# Binder substitutions against an Ounavirinae HNH nuclease domain-containing protein

The target was an HNH nuclease domain-containing protein from Ounavirinae.

Target sequence: MKLCRKCSQEKPLSCFHKRGNGYQSVCKDCKSKYSSKKYQEDPTYKAKRKIRAVADRKRNREFLNRYKRICKCRVCGESEPVALDFHHLDPNEKDFEPSNLKTYSRGTIKREVRKCVVLCSNCHRKVHAGLLEV

Starting minibinder sequence: SMEELKLTVARIYHDAVKEALKKGDVEGEAEEAFRRLQRELSRAQRRYLRDHPQPFVFYALQYLERKGLGSNEAEDVLLDIFEPVKKRLEAE

Here is the predicted structure of the unmutated complex.
Amino acid sequence: MKLCRKCSQEKPLSCFHKRGNGYQSVCKDCKSKYSSKKYQEDPTYKAKRKIRAVADRKRNREFLNRYKRICKCRVCGESEPVALDFHHLDPNEKDFEPSNLKTYSRGTIKREVRKCVVLCSNCHRKVHAGLLEV
Amino acid sequence: SMEELKLTVARIYHDAVKEALKKGDVEGEAEEAFRRLQRELSRAQRRYLRDHPQPFVFYALQYLERKGLGSNEAEDVLLDIFEPVKKRLEAE
């Protein structure tokens, strides 16, 4: 029986890899679990992580576009997401730029969009110029 | 009151999302949600929802979260239901 330094369990010597005239101090099971660090340095893991990040941004963009389409411009009713912006009602409550929202969690997105009204690009420019109030 | 209207709409959509997740029938639950809006809201209230959807969408998202259905999947289903109902209200 040998104590594993990692999990602190006593295990038969067969649970440890040989090292010189003795056995390693970490059991085979813990060595297998440790491979997750080596897995993260694997080029295929880096590629999978990048693919997941792209998918997350795509999902968030789709959520934001669908939200905008449903809400439509508060003033003119324009509903095409490509023509719609988020306008912060109170600039002092702005924590994130609307253009960057797709990079955040769904919870962060929701907390920020509640501070905004949806406006088309034309109405948004008019509001910024003081020609229209919302 | 506006708060009562938002709550009524949020309950209708919450029930539709819950059933859609359970049954896998988004289109059927969207139709039920629209019929329920017709029964529970006046024509004027439905016109207001049609013309000012943002407060209702946002409140419905918050309501899902308060009721323990605030997952990304449930929120995506909420929007899947909201969109055809919006078209039905616009056609009315």

All structures and binding changes described here were predicted by computation rather than observed in an experiment.

## 1. Glutamine 54 to isoleucine and leucine 79 to tryptophan

Changing the binder's glutamine 54 to isoleucine and leucine 79 to tryptophan made predicted binding far weaker. Gln54 had hydrogen bonded to target Tyr67 and to the target backbone at Cys116 and Val118, which a hydrocarbon side chain cannot do. Trp79 reached target Tyr67, but binder Arg50 and Pro53 lost contact with target Lys72. Lost hydrogen bonds, crowding by the indole, or both may have been responsible. The starting design remained the parent sequence, the one on which the next step was built.

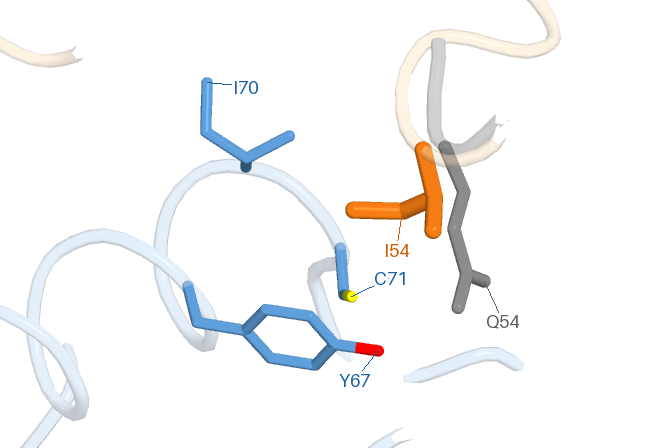
Glutamine 54 to isoleucine near target Tyr67, Ile70 and Cys71 (blue), with the old side chain (gray) overlaid on the pose of the new one (orange). These views use one predicted model apiece and draw its polar contacts as dashes; only those that persist from model to model count as bonds in the text.

## 2. Proline 53 to glutamine and glutamate 75 to tyrosine

Proline 53 to glutamine with glutamate 75 to tyrosine appeared to impair modelled binding severely. Binder Glu75 had formed salt bridges with target Arg106 and Lys110. Tyrosine lay against both, and against target Phe63, but offered no countercharge. Gln53 also lost the proline's contacts with target Cys71 and Lys72, so either substitution could have contributed.

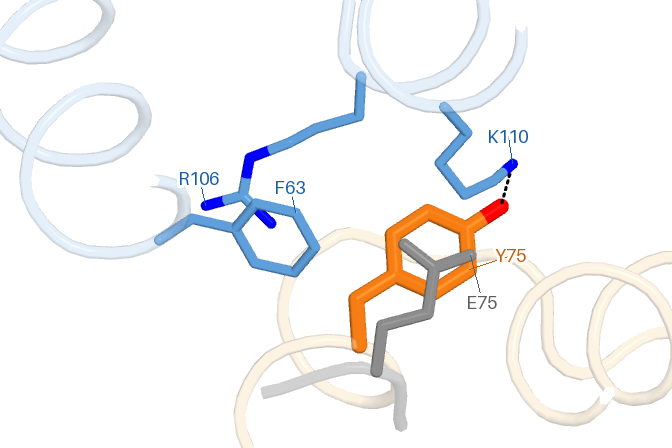
Glutamate 75 to tyrosine beside target Phe63, Arg106 and Lys110.

## 3. Leucine 61 to phenylalanine and phenylalanine 82 to tyrosine

Leucine 61 to phenylalanine and phenylalanine 82 to tyrosine, when placed in the parent sequence, seemed inconsequential for predicted binding. Phe61 kept the leucine's contact with target Tyr67 and extended to target Phe63 and Lys110. Tyr82 met target Ile70 as phenylalanine had, while binder Leu79 lost its contact there. The gains and the loss may have cancelled, and neither substitution was kept.

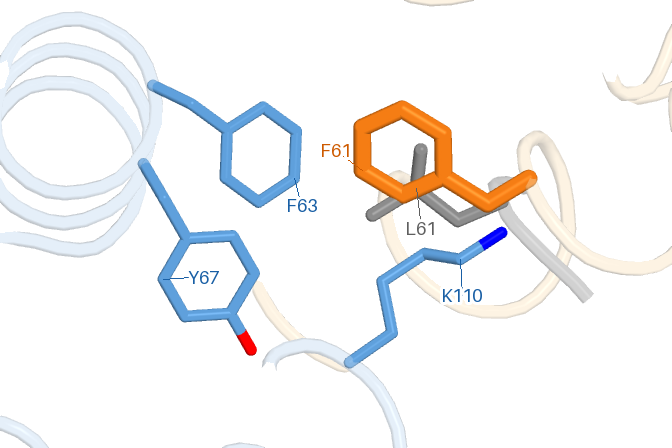
Leucine 61 to phenylalanine among target Phe63, Tyr67 and Lys110.

## 4. Glutamate 75 to tyrosine and aspartate 76 to glutamate

In silico, glutamate 75 to tyrosine with aspartate 76 to glutamate lowered affinity sharply. The longer Glu76 kept a salt bridge to target Arg106 and paired with target Arg66 in place of a backbone hydrogen bond. Tyr75, however, again gave up the salt bridges to target Arg106 and Lys110. Its presence in this step and step 2 suggested that ring contacts were a poor replacement for an acid here.

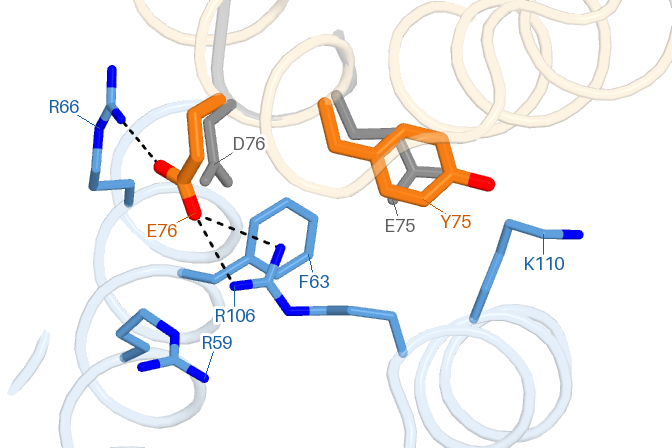
Glutamate 75 to tyrosine and aspartate 76 to glutamate near target Phe63, Arg66, Arg106 and Lys110.

## 5. Arginine 50 to glutamate and leucine 61 to lysine

With arginine 50 to glutamate and leucine 61 to lysine, the modelled complex seemed far more loosely bound. No reliable arrangement of the chains emerged, so the new contacts were unknown. In the parent sequence, Arg50 had made a backbone hydrogen bond with target Lys72, and Leu61 had rested against target Tyr67. Placing a lysine by that ring, near the target's positive Lys110, was plausibly costly.

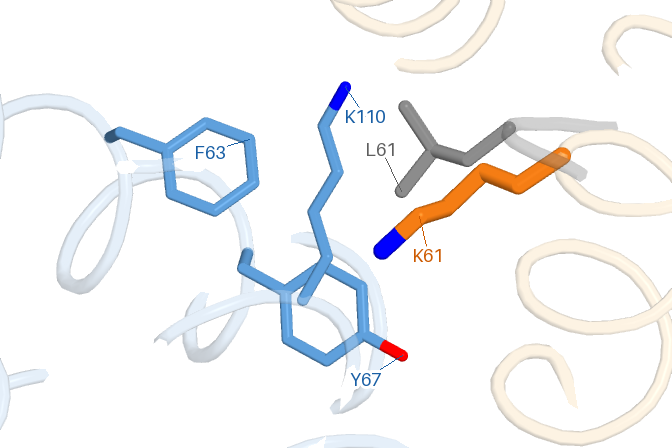
Leucine 61 to lysine with target Phe63, Tyr67 and Lys110.

## 6. Aspartate 51 to tyrosine and leucine 61 to methionine

The variant carrying aspartate 51 to tyrosine and leucine 61 to methionine underperformed the parent sequence in predicted binding. Asp51 had only grazed target Lys72, and Tyr51 found no lasting partner. Met61 touched target Phe63 instead of Tyr67. The flexible chain may have fitted less well than branched leucine, although an effect of position 51 could not be excluded.

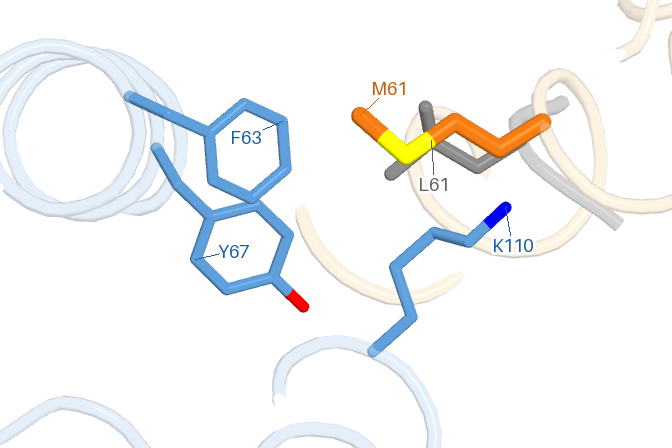
Leucine 61 to methionine beside target Phe63, Tyr67 and Lys110.

## 7. Glutamate 75 to glutamine and aspartate 76 to valine

Glutamate 75 to glutamine with aspartate 76 to valine made computed binding weaker. Gln75 hydrogen bonded to target Arg106 and still lay along target Lys110, but a neutral amide cannot form salt bridges. Val76 lost the aspartate's pairing with target Arg106 and scarcely reached target Arg66. This basic patch thus seemed to favor negative charge, though the shares of the two acids were not separated.

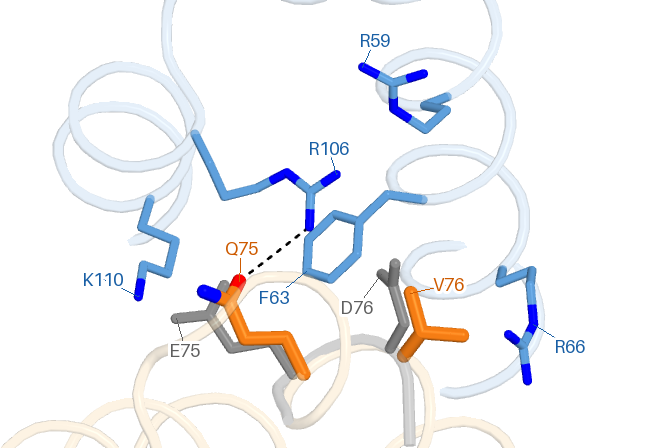
Glutamate 75 to glutamine and aspartate 76 to valine near target Phe63, Arg66, Arg106 and Lys110.

## 8. Glutamine 54 to aspartate and glutamate 75 to aspartate

Glutamine 54 to aspartate with glutamate 75 to aspartate appeared to improve modelled binding. Asp54 stayed against target Cys71 and exchanged the glutamine's hydrogen bonds for a salt bridge with target Arg74. The shorter Asp75 preserved the salt bridges to target Arg106 and Lys110 and also touched target Phe63. Either gain might have outweighed the loss of the backbone hydrogen bond between binder Arg50 and target Lys72. This variant became the parent sequence.

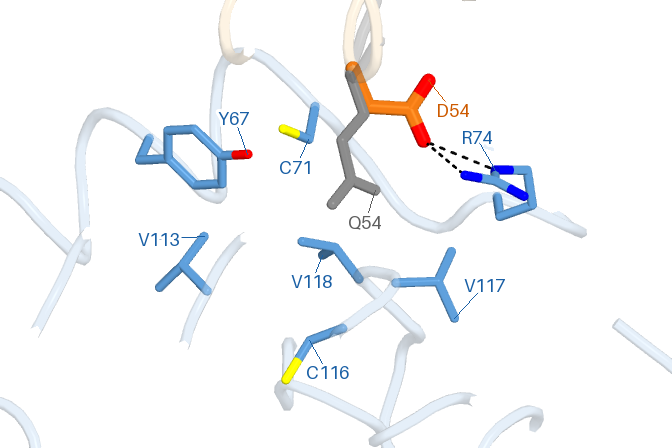
Glutamine 54 to aspartate amid target Tyr67, Cys71, Arg74, Cys116 and Val118.

## 9. Glutamate 65 to lysine and glutamate 83 to aspartate

Glutamate 65 to lysine and glutamate 83 to aspartate, placed in the new parent sequence, seemed unfavorable to predicted binding. Reversing the charge at binder position 65 removed a salt bridge to target Lys110 and left no stable contact. Asp83, a methylene shorter than glutamate, lost the pairing with target Arg66 and only brushed target Arg69 and Ile70. Either broken ion pair could have accounted for the decline.

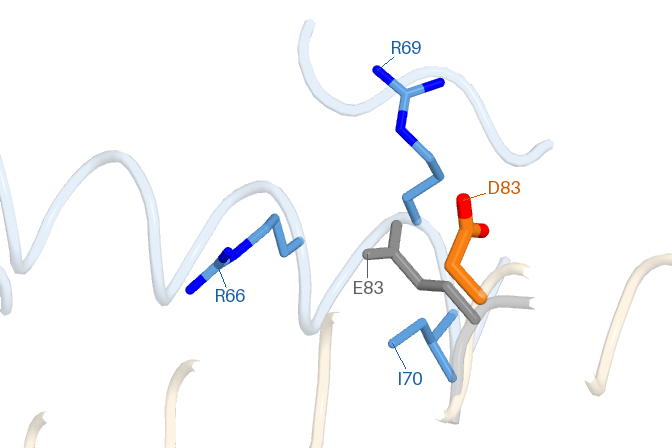
Glutamate 83 to aspartate near target Arg66, Arg69 and Ile70.

## 10. Aspartate 80 to lysine

In silico, aspartate 80 to lysine raised affinity for the target. Asp80 had formed a salt bridge with target Arg66, whereas the lysine merely lay against that residue, and binder Leu79 lost a backbone hydrogen bond to it. The gain belonged to this lone substitution, but the contacts did not explain it. Lys80 was carried into the parent sequence.

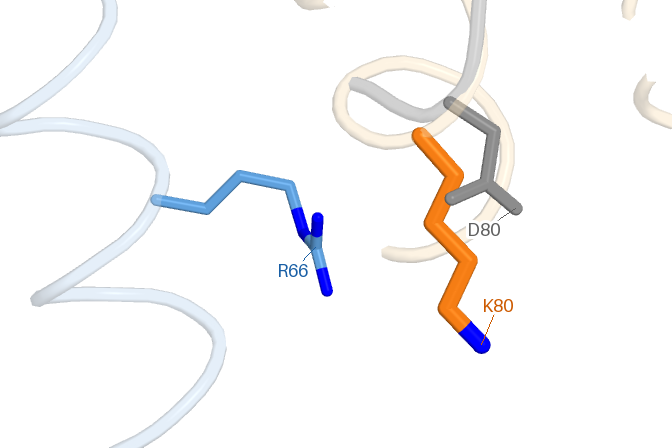
Aspartate 80 to lysine beside target Arg66.

## 11. Phenylalanine 58 to tyrosine and leucine 79 to methionine

With phenylalanine 58 to tyrosine and leucine 79 to methionine, the modelled complex seemed about as tightly bound as before. Tyr58 stayed against target Arg114 and added a hydrogen bond to it. Met79 retained the leucine's contacts with target Phe63, Arg66 and Tyr67 but lost target Ile70. The effects may have been small or offsetting, and the parent sequence was unchanged.

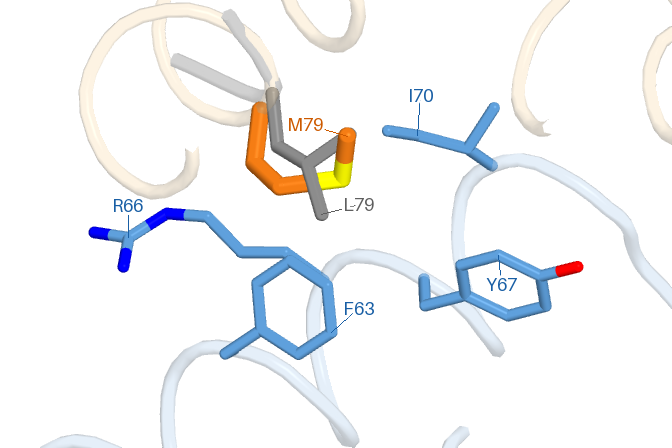
Leucine 79 to methionine among target Phe63, Arg66, Tyr67 and Ile70.

## 12. Aspartate 75 to lysine and leucine 79 to methionine

The variant with aspartate 75 to lysine and leucine 79 to methionine fell far short of the parent sequence in predicted binding, and could not be placed on the target with confidence. Because Met79 had been tolerated in step 11, suspicion fell on Lys75. It replaced the acid paired with target Lys110, probably turning attraction into repulsion.

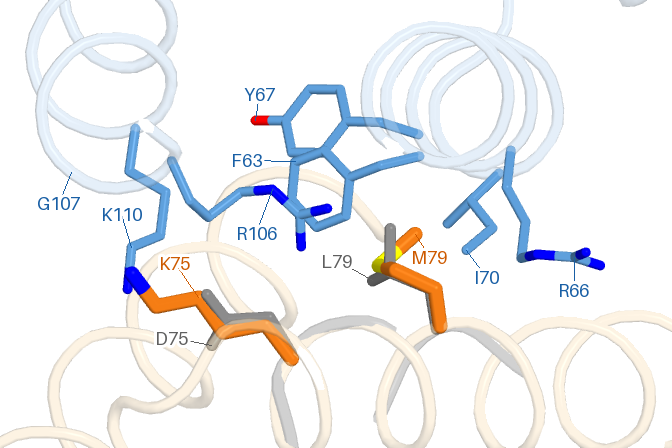
Leucine 79 to methionine and aspartate 75 to lysine, overlaid on the earlier pose near target Phe63, Tyr67, Ile70, Arg106 and Lys110.

## 13. Leucine 61 to methionine and leucine 79 to tyrosine

Leucine 61 to methionine with leucine 79 to tyrosine made predicted binding much weaker, and the binder shifted on the target. Leu79 had nestled among target Phe63, Arg66, Tyr67 and Ile70. Met61 now took over that site, Tyr79 lay by target Ile70 and Lys72, and binder Phe82 lost its contact with target Ile70. Together with step 1, this suggested that large rings suited position 79 poorly, although Met61 had also appeared in a weaker variant.

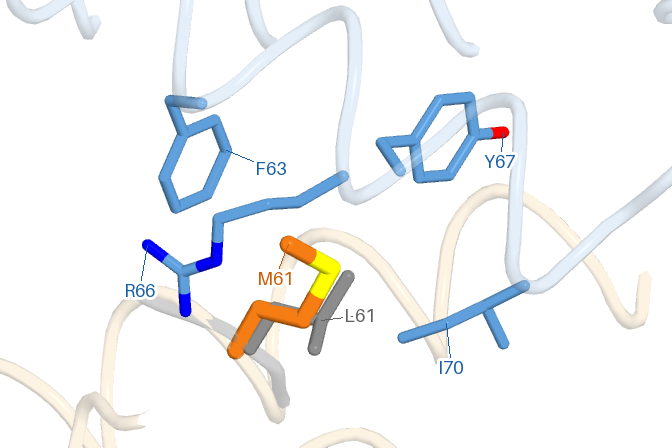
Leucine 61 to methionine near target Phe63, Arg66, Tyr67 and Ile70, with the old binder overlaid on the new pose.

## 14. Phenylalanine 58 to asparagine and phenylalanine 82 to methionine

Phenylalanine 58 to asparagine with phenylalanine 82 to methionine appeared to improve computed binding. Where Phe58 had leaned on target Arg114, the small polar Asn58 met target Tyr67 and hydrogen bonded to it. Met82 made only glancing contact with target Ile70. Elsewhere, binder Arg50 and Pro53 engaged target Lys72, and binder Gln62 reached target Arg114, so removing the rings may have let the helices settle more favorably. Both substitutions entered the parent sequence.

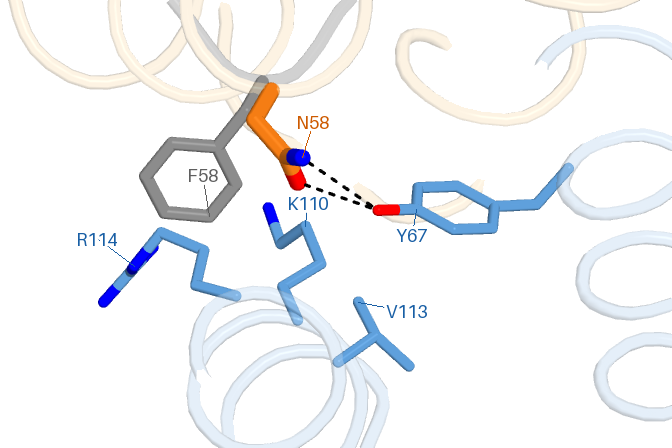
Phenylalanine 58 to asparagine with target Tyr67, Lys110, Val113 and Arg114.

## 15. Asparagine 58 to aspartate and asparagine 72 to aspartate

Asparagine 58 to aspartate and asparagine 72 to aspartate, introduced into the parent sequence, seemed of little consequence for predicted binding. Asp58 traded the contacts with target Tyr67 for a salt bridge with target Arg114, perhaps an even exchange. Asp72 reproduced the asparagine's contacts with target Arg106, including a backbone hydrogen bond, without forming an ion pair. Neither was retained.

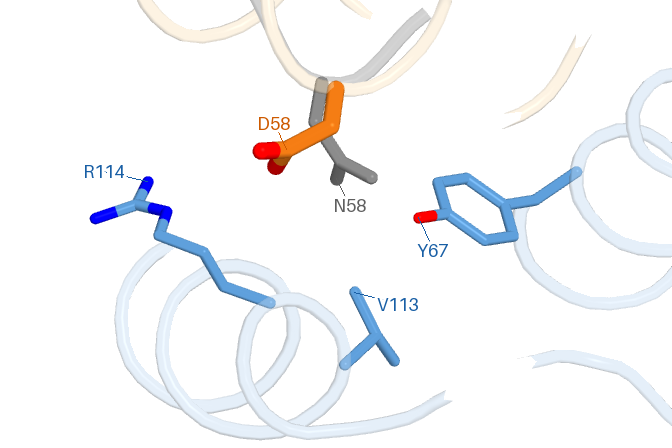
Asparagine 58 to aspartate near target Tyr67, Val113 and Arg114.

## 16. Valine 57 to tryptophan and methionine 82 to tyrosine

In silico, valine 57 to tryptophan with methionine 82 to tyrosine lowered affinity greatly. Trp57 kept the valine's contacts with target Tyr67 and Cys71, and both new rings touched target Ile70. Target Lys72 gained a salt bridge with binder Glu90 but parted from binder Arg50 and Pro53, while binder Asn58 no longer lay against target Tyr67. Since Tyr82 had been tolerated in step 3, the bulk of tryptophan was the likelier cause.

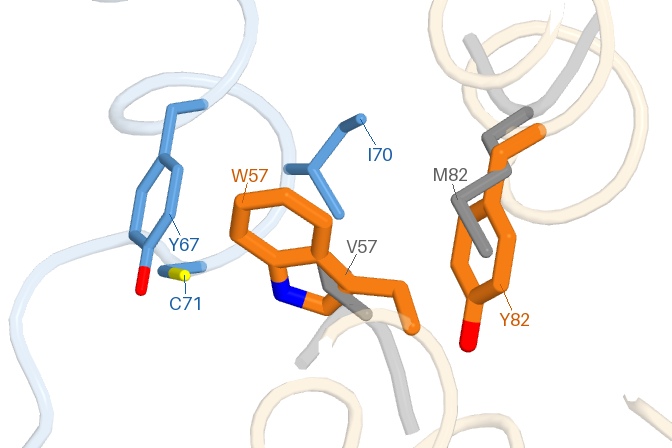
Valine 57 to tryptophan and methionine 82 to tyrosine beside target Tyr67, Ile70 and Cys71.

## 17. Glutamate 83 to aspartate and glutamate 90 to leucine

With glutamate 83 to aspartate and glutamate 90 to leucine, the modelled complex seemed about as tightly bound as that of the parent sequence, which was kept. Asp83 lost the salt bridge to target Arg69 but this time held the one to target Arg66. Glu90 had hardly reached target Lys72, so leucine had little contact to lose. This tolerance pointed toward Lys65 as the liability in step 9, although the surrounding sequence had since changed.

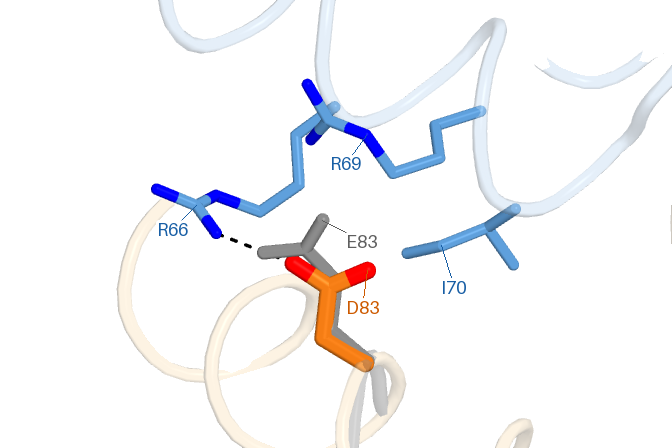
Glutamate 83 to aspartate with target Arg66, Arg69 and Ile70.

## 18. Glutamine 62 to tyrosine

The glutamine 62 to tyrosine variant roughly paralleled the parent sequence in predicted binding. Gln62 had rested against target Arg114, which the tyrosine only skimmed, suggesting that this contact contributed little. The substitution was not adopted.

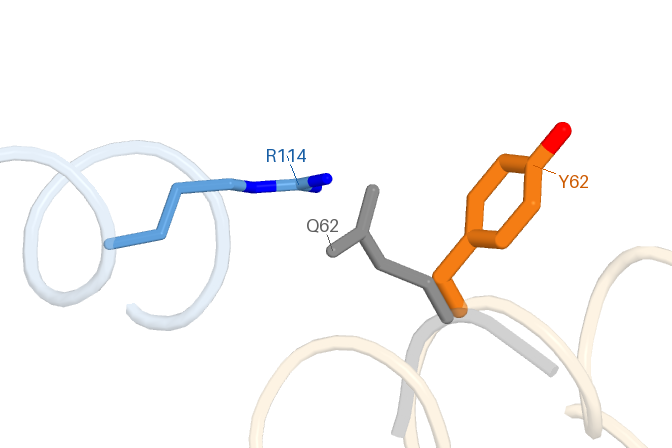
Glutamine 62 to tyrosine beside target Arg114.

## The final design and the target's preferences

The best design came from step 14 and was predicted to bind far better than the start. It carried Asp54, Asn58, Asp75, Lys80 and Met82.

Final sequence: SMEELKLTVARIYHDAVKEALKKGDVEGEAEEAFRRLQRELSRAQRRYLRDHPDPFVNYALQYLERKGLGSNEADDVLLKIMEPVKKRLEAE

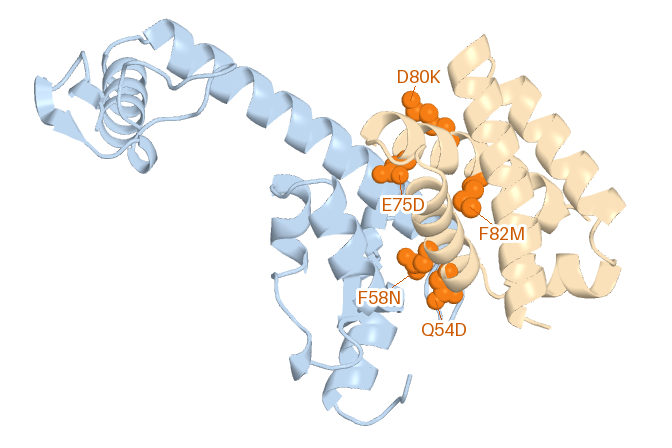
The final complex, with the target pale blue, the binder pale orange and side chains that differ from the start as orange spheres.

The predictions favored a compact nonpolar center bordered by acids. Binder Pro53, Val57, Leu61 and Leu79 covered the target helix bearing Phe63, Tyr67, Ile70 and Cys71, and binder Asn58 added a hydrogen bond to the tyrosine. Around them, the binder's acids met the target's bases: Asp54 with Arg74, Glu65 and Asp75 with Lys110, Asp76 with Arg106, and Glu83 with Arg66 and Arg69. The case for an acid was strongest at binder position 75, where every variant lacking one fared worse. Position 80 was the exception, favoring lysine over aspartate despite the nearby target Arg66.

The predictions argued against neutralizing or reversing the binder's acids at positions 65, 75 and 76, against large aromatic side chains at 57 and 79, and against lysine or methionine at 61. Most of these preferences were inferred from paired substitutions. Across the series, larger side chains often touched more of the target without improving predicted binding, while modest size and well-placed charge fared better.